The target, a bacterial PAS fold-4 domain-containing protein, had this sequence: MVDEVTLRAVLDSLPEEIVLVGPDHVIRYMNRFAKEQYAKEGGEALVGRSIFDCHNERSCALIREAWARLVAGEDETLMSENEKRRLYLRAVRDPQGRLLGYYEWYERLTPRGQPPASPEGGPKAL

The starting binder was this nanobody: EVQLVESGGGLVQAGDSLRLSCTASGRTSSFIALAWFRQAPGKEREFVSVIFVVSRITDYADSVRGRFSISADSAKNTVYLQMNSLKPEDTAVYYCAVPQLFNGNDLDNPDNYRHWGQGTQVTVSS

Modelled complex:
């Protein structure tokens, strides 16, 4: 069975920030990538702080709206988008569906017209 | 398709009150917020107020804060703008709008809104 040390190592190896926030809106965990990305804001010292202490009023309202949607049963809420990426808040649930918290997830946007992976060999001559 | 229909505009005197309604139809379950904008003759559209659909959190432009109130009736898919203590400078076409996506920087920017109503005229005589 995989242990907690190995699971943390997997999260720390991700090339994306993972910031886990509890249902009380307190930062509970940051992976290595997140600590590096937010080093100037405090890095590891952000763990244990309220997410609302780090955001302006409009951002706090958006987080509360997203949270309310997760509480209502949605698995993710789109927070923002620009030309390069979408930001979601995503629910963390146990196997019984109980909401344990949420994390930020970034979707990189692919430029329009990027082809799907082609089959090897290409189209057959007819 | 999403449709937004404003109503409740009219001609009133300074100091009067007026209530605008915005009724939404189509795929409304994905709305995260609904906002009011206004446009006076020869001016750009300016932000008036926003309500977040699930949390019911509200915000207002400084020029209307304390005089205007936004609310929602989810059973009717309708958002209201109660306008009290009206002034001649409140004269404008009022639009309701739904953002396509939130830009985390700016709810006040009309370019972040995809769906717009046709507008309702409010005229406040001195």
């Amino acid at each position: 069975m995989v242990d907690e040390v190995t699971l943390r190592a997997v999260l720390d190896s991700l090339p994306e920030e993972i910031v886990l926030v509890g249902p009380d809106h307190v930062i509970r965990y940051m992976n290595r990538f997140a600590k590096e990305q937010y080093a100037k804001e405090g890095g590891e010292a952000l763990v244990g702080r309220s997410i609302f202490d780090c955001h302006n009023e409009r951002s706090c309202a958006l987080i509360r709206e997203a949270w309310a949607r997760l509480v209502a049963g949605e698995d993710e809420t789109l927070m923002s988008e620009n030309e390069k990426r979408r930001l979601y808040l995503r629910a963390v649930r146990d196997p019984q569906g109980r909401l344990l918290g949420y994390y930020e997830w970034y979707e990189r946007l692919t430029p329009r017209g990027q082809p799907p992976a082609s089959p090897e060999g290409g189209p057959k001559a007819l | 398709e999403v449709q937004l229909v404003e109503s409740g505009g009219g001609l009133v005197q300074a100091g009067d009150s007026l209530r605008l309604s915005c009724t939404a139809s189509g795929r409304t379950s994905s709305f995260i917020a609904l906002a009011w904008f206004r446009q006076a003759p020869g001016k750009e559209r300016e932000f008036v107020s926003v309500i977040f659909v699930v949390s019911r959190i509200t915000d207002y432009a400084d020029s209307v804060r304390g005089r205007f109130s936004i609310s929602a009736d989810s059973a009717k898919n309708t958002v209201y703008l109660q306008m009290n203590s009206l002034k001649p400078e409140d004269t404008a076409v009022y639009y309701c709008a739904v953002p396509q996506l939130f830009n985390g920087n700016d709810l006040d920017n009309p370019d972040n809104y995809r769906h717009w109503g046709q507008g309702t005229q409010v005229t406040v005589s001195s």

The site comprised a helical stretch of the target, from Arg58 to Arg69, the loop residue Asn56, and a strand from Thr77 to Ser80. The nanobody's CDR1 loop reached Arg69, CDR2 gathered around Glu65, and CDR3 spanned from Arg58 to the strand. Residues are numbered sequentially along each chain, not by an antibody scheme. All structures and outcomes here were computed rather than measured, so real binding may differ.

## Step 1: V54L, P99L, G104N

Together, V54L in CDR2 and P99L and G104N in CDR3 were predicted to improve binding. Leu54 kept the valine's backbone hydrogen bond to target Glu65 and its packing against Glu65, Ala68 and Arg69. Position 99 still had no stable contact, position 104 went from grazing target Ser59 to grazing Ser80, and binder Leu101 lost target Glu81. These contacts did not explain the gain. All three edits were carried forward.

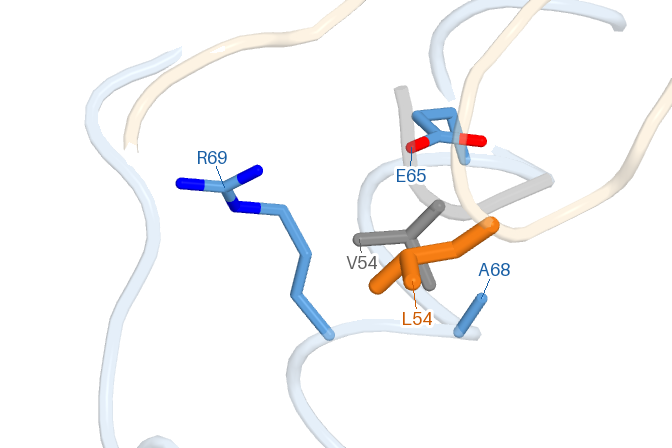
V54L is shown with the old side chain in gray, the new one in orange, and target Glu65, Ala68 and Arg69 in blue. Here and below, any dashes link polar atoms that lie close in one sampled model; some don't hold up in repeat predictions, and the text doesn't count them.

## Step 2: I32V, F102N, N104E

With I32V in CDR1 and F102N and N104E in CDR3, predicted binding was far weaker than for the best design so far. Binder Ile32 and Asn104 had only brushed the target, whereas Phe102 lay between helix and strand, against Leu62, Glu65, Ala66, Arg69, Thr77 and Met79. Trading that ring for a small polar amide was the likeliest cause, though the variant could not be placed reliably.

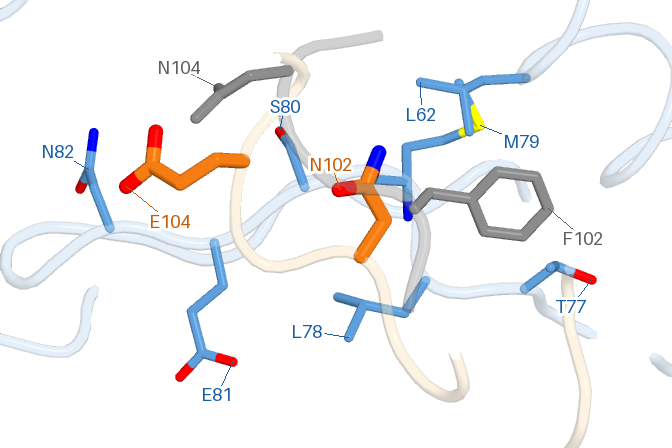
F102N and N104E are shown with target Leu62 and Thr77 through Asn82.

## Step 3: F52H

The single CDR2 edit F52H was expected to reduce affinity sharply. Phe52 had rested on Ala61, Leu62 and Glu65 of the target helix, and with histidine no dependable complex emerged. The smaller, more polar ring probably made a poor cover for this largely nonpolar patch.

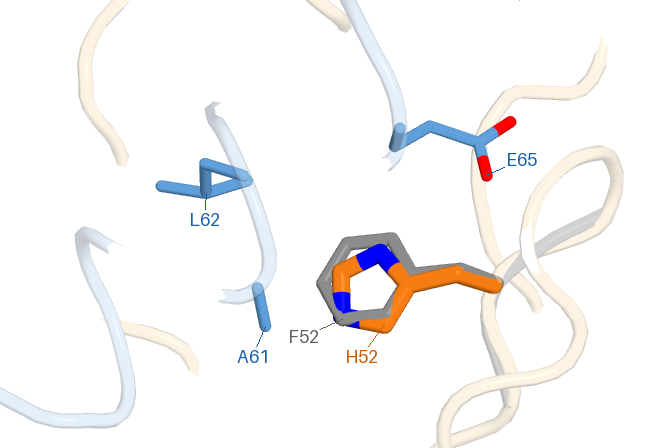
F52H is overlaid on the earlier design's pose, beside target Ala61, Leu62 and Glu65.

## Step 4: L34M, L54V, L99P, N103G

The combination of L34M, L54V, L99P and N103G was far inferior by the score, and its placement was uncertain. Of the residues replaced, only Leu54 had firm contacts, with target Glu65, Ala68 and Arg69, yet valine had made the same ones at the start. The contacts therefore left the loss unexplained, although proline and glycine together might have altered the shape of CDR3.

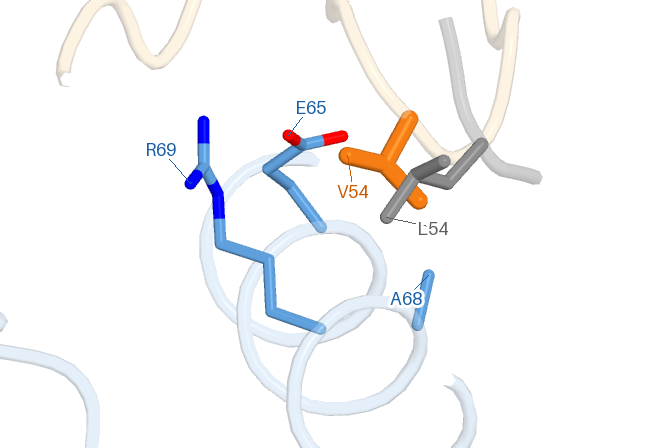
L54V is shown against target Glu65, Ala68 and Arg69.

## Step 5: V53I, I57F, F102L

V53I and I57F in CDR2, with F102L in CDR3, were predicted to impair binding. Position 53 still skimmed target Glu65, while Phe57 kept Ala61 and exchanged Arg64 for Glu57, leaving binder Ser55 to pick up Arg64. Leu102 held target Leu62 and Met79 and added Leu78, but no longer reached Glu65, Ala66, Arg69 or Thr77. Being hydrophobic may not have been enough at 102, though that edit was not isolated.

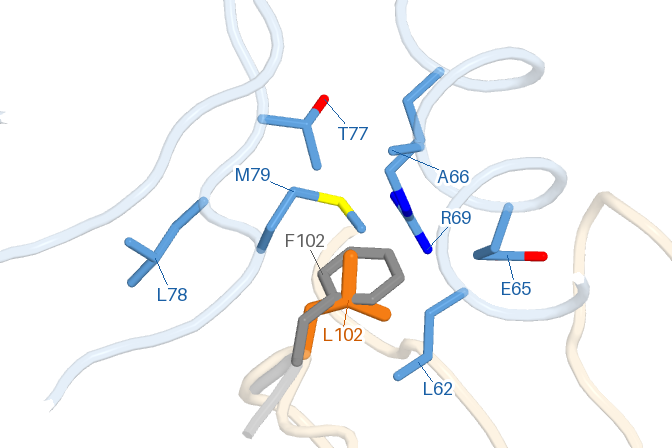
F102L is shown among target Leu62, Glu65, Ala66, Arg69 and Thr77 through Met79.

## Step 6: D108Y

D108Y in CDR3 made predicted binding weaker. The aspartate had formed a salt bridge with target Arg58, against which the neutral tyrosine merely packed. Binder Asp59 also lost its bridge to that arginine, and a new one from Asp106 apparently did not compensate.

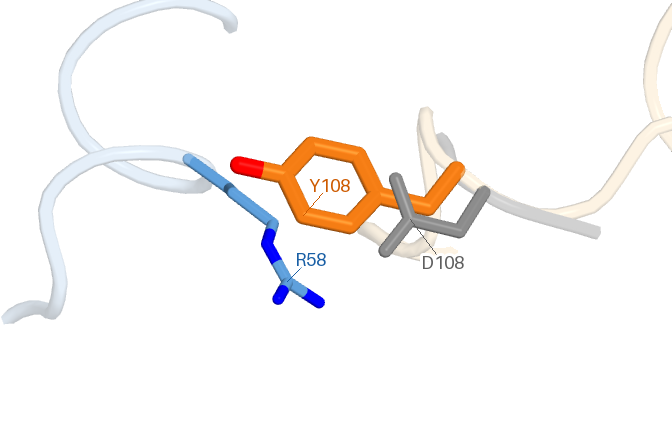
D108Y is shown next to target Arg58.

## Step 7: F31Y, F102D, D108E

F31Y, F102D and D108E were expected to reduce affinity greatly, and gave no trustworthy binding arrangement. Binder Phe31 had been at the fringe of target Arg69, and glutamate at 108 preserved the charge that had paired with Arg58. Suspicion fell mainly on Asp102, since burying a charge near target Leu62 and Met79 would be costly.

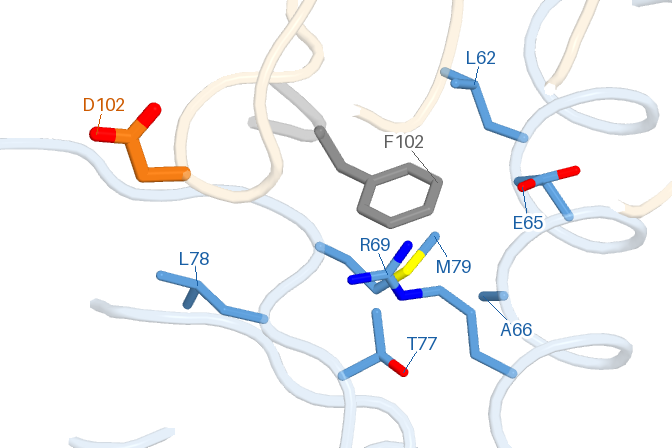
F102D is laid onto the earlier design's pose, among target residues including Leu62, Ala66 and Met79.

## Step 8: F52Y

F52Y left predicted binding about the same, and was not kept. Tyr52 retained target Ala61 and Glu65 but lost Leu62, while binder Asn105 gained packing on Arg58. Set beside the histidine result, this suggested that the position favored a six-membered aromatic ring, with no net benefit from a hydroxyl.

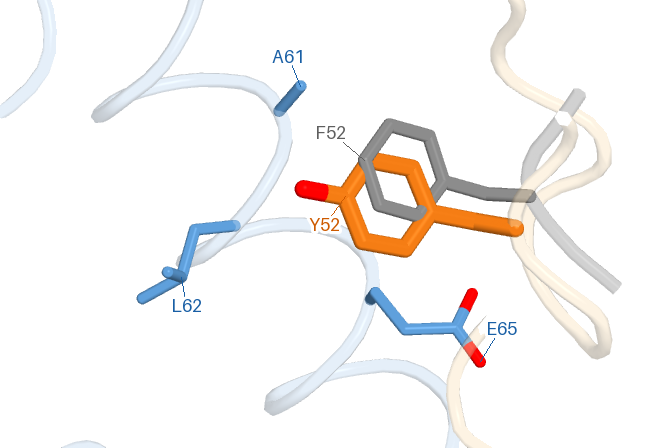
F52Y is shown against target Ala61, Leu62 and Glu65.

## Step 9: F52L, F102I, N103R

A variant carrying F52L, F102I and N103R was far inferior by the score, with no well-defined complex. Both rings that had met target Leu62 and Glu65 became smaller, branched side chains, and a long cation replaced an asparagine lightly touching Met79 and Glu81. Lost aromatic packing was a plausible cause, but the edits could not be separated.

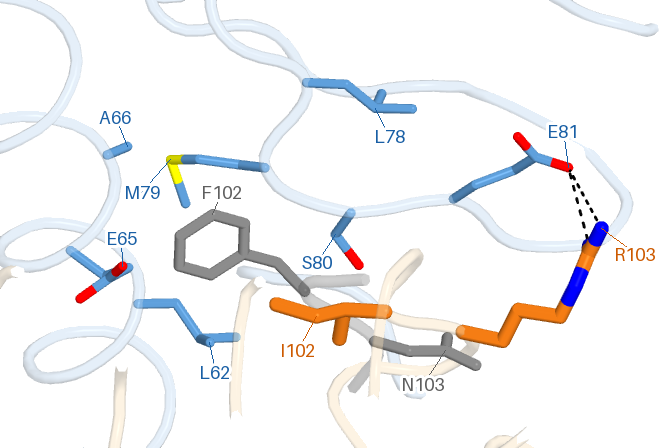
F102I and N103R are shown with target Leu62, Glu65, Ala66 and Leu78 through Glu81.

## Step 10: F102Y

On its own, F102Y was predicted to impair binding. Where phenylalanine had bridged the target's helix and strand, tyrosine made no lasting contact. The hydroxyl tolerated at binder position 52 perhaps found neither room nor a hydrogen-bonding partner here.

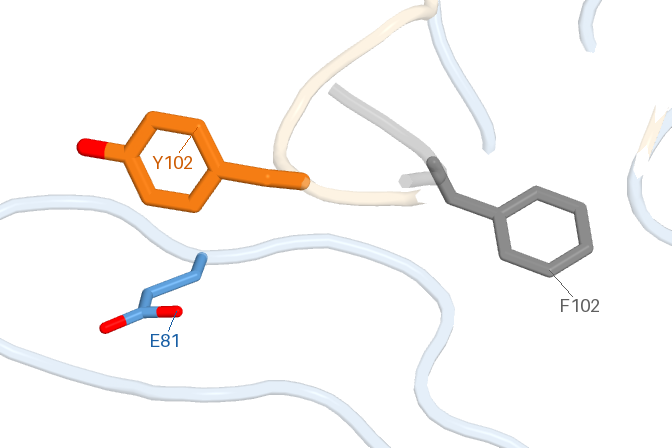
F102Y is shown with target Glu81, with the old binder laid onto the new pose.

## Step 11: N103D

N103D in CDR3 was expected to enhance affinity. Asparagine had only grazed target Met79 and Glu81, but Asp103 formed a backbone-to-backbone hydrogen bond with Met79 and packed against Ser80. Since that bond used main-chain atoms, aspartate probably helped by settling the loop against the strand. Binder Ser30 also gained a backbone hydrogen bond to target Arg69, and Asn105 gained packing on Arg58. This became the best design so far.

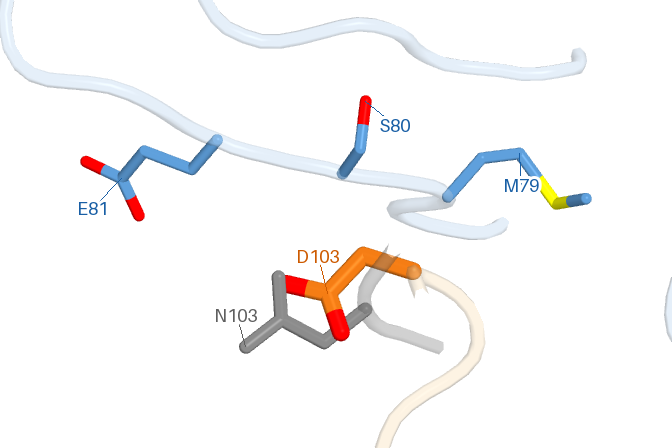
N103D is shown beside target Met79, Ser80 and Glu81.

## Step 12: F31Q, I57Y, N104W

After F31Q, I57Y and N104W, predicted binding was much weaker. Binder Gln31 and Ser29 made backbone hydrogen bonds to target Arg69 as Ser30 lost its own, and Tyr57 kept Ala61 while trading Arg64 for Glu57 and Arg58. Position 104, previously just brushing target Leu62, now covered Met79, Ser80, Leu87 and Gly121 through Pro123, and binder Leu101 gained Leu78. However, Phe102 lost target Arg69 and Thr77, so the added bulk may have disturbed more valuable packing.

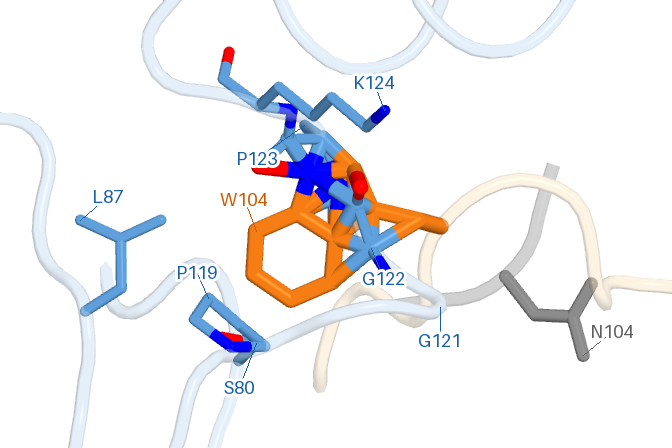
N104W is shown with target Ser80, Leu87, Pro119 and Gly121 through Lys124.

## Step 13: F102Y, N105S, D108W

The CDR3 edits F102Y, N105S and D108W were predicted to impair binding severely, leaving the binder's position unresolved. They replaced the ring between helix and strand, an asparagine hydrogen-bonded to target Asn56 and Ser59, and an acid paired with Arg58. F102Y and an aromatic at 108 had each fared poorly alone, making those two the likelier causes.

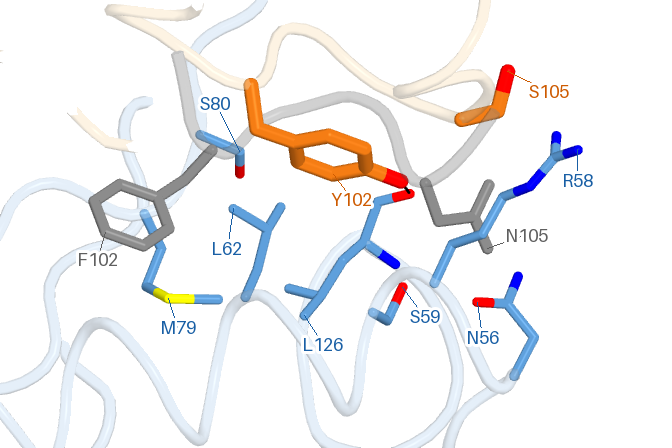
F102Y and N105S are shown with target residues including Asn56, Arg58, Ser59, Leu62 and Met79.

## Step 14: S29E, S30L, S55Q

S29E and S30L in CDR1, with S55Q in CDR2, proved far inferior by the score and yielded no reliable complex. Ser29 had skimmed target Arg69, Ser30 had a backbone hydrogen bond to it, and Ser55 was hydrogen-bonded to Glu65. Glutamine may have been too long to reproduce that close fit, though the CDR1 edits could also have mattered.

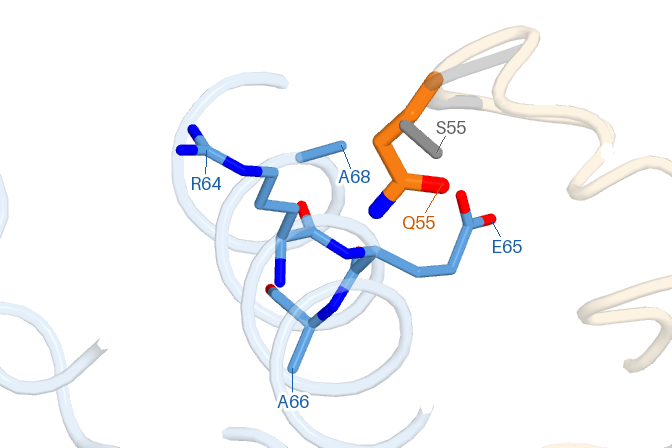
S55Q is overlaid on the earlier design's pose, near target Arg64, Glu65, Ala66 and Ala68.

## Step 15: F102M

F102M was expected to reduce affinity. Methionine kept target Glu65, Ala66, Thr77 and Met79 but lost Leu62 and Arg69, and binder Ser30 lost its bond to Arg69. A flexible nonpolar chain seemed to fill this space less completely than the flat ring.

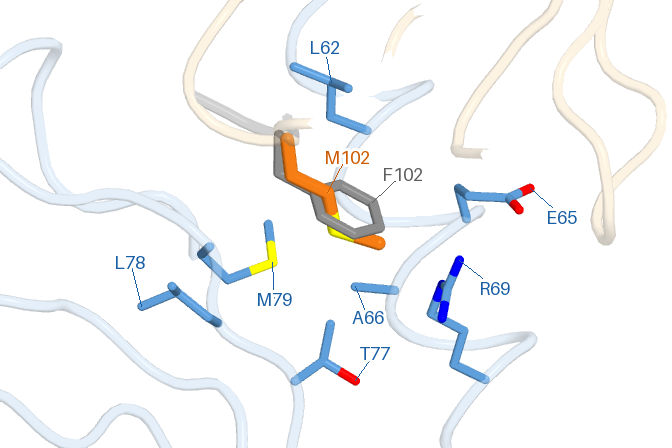
F102M is shown among target Leu62, Glu65, Ala66, Arg69 and Thr77 through Met79.

## Step 16: F52K, L54Y, S55Q

With F52K, L54Y and S55Q in CDR2, predicted binding was far weaker, and no convincing arrangement was found. All three original residues had contacted target Glu65. Lysine might seem a natural partner for that acid, but it removed the ring covering Ala61 and Leu62, while the two larger neighbors may have crowded the helix.

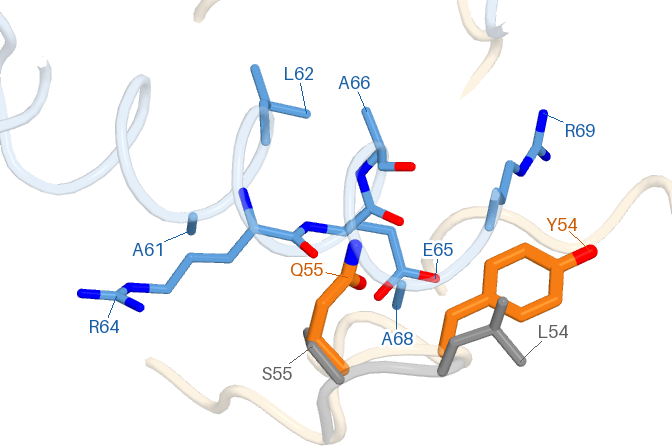
L54Y and S55Q are laid onto the earlier design's pose, by target residues including Glu65, Ala68 and Arg69.

## Step 17: S30N, N105S, D111A, R114Q

S30N in CDR1, with N105S, D111A and R114Q in CDR3, was predicted to improve binding, and all four were kept. Asn30 preserved the backbone hydrogen bond to target Arg69. Ser105 still packed against Arg58 and Ser59 and hydrogen-bonded to Ser59, but gave up the bond to Asn56. Binder positions 111 and 114 had no stable target contact before or after. The contacts offered no clear reason for the gain, and no single edit could be credited.

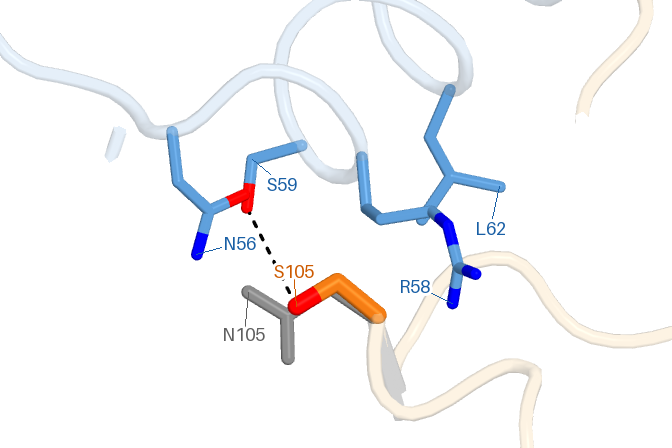
N105S is shown beside target Asn56, Arg58, Ser59 and Leu62.

## The final design

The best design overall came from step 17 and was far superior to the start by the score. It carried S30N, V54L, P99L, N103D, G104N, N105S, D111A and R114Q, and its interface was predicted with confidence.

Its sequence was: EVQLVESGGGLVQAGDSLRLSCTASGRTSNFIALAWFRQAPGKEREFVSVIFVLSRITDYADSVRGRFSISADSAKNTVYLQMNSLKPEDTAVYYCAVLQLFDNSDLDNPANYQHWGQGTQVTVSS

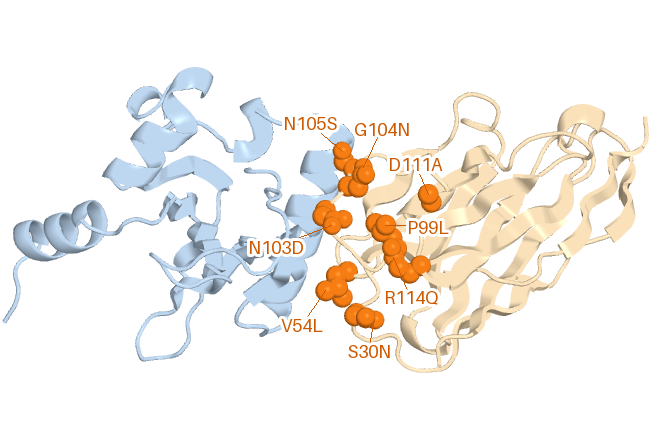
The whole final complex is shown with the target in pale blue, the binder in pale orange, and side chains that differ from the start as orange spheres.

The predictions favored a binder built around two aromatic rings. Phe102 joined the target's helix and strand, and every variant replacing it fared worse. Position 52, on the helix, accepted phenylalanine or tyrosine. Nearby, nonpolar Leu54 and Ile57 lay along the helix, while Val53, Leu54 and the small Ser55 hydrogen-bonded to target Glu65, largely through backbone bonds.

Around this core, the predictions favored aspartate at binder position 103, against target Met79 and Ser80, and aspartate at 108, which joined binder Asp59 in salt bridges to Arg58. Binder Leu107 packed on that arginine, and the polar Ser105 and Asn30 held the ends of the helical site at Ser59 and Arg69.

They disfavored histidine at 52, even tyrosine or methionine at 102, and an aromatic in place of the acid at 108. Variants with glutamine at 55, aromatics at 57 or tryptophan at 104 also lost ground, although those edits were tried only in combination with others.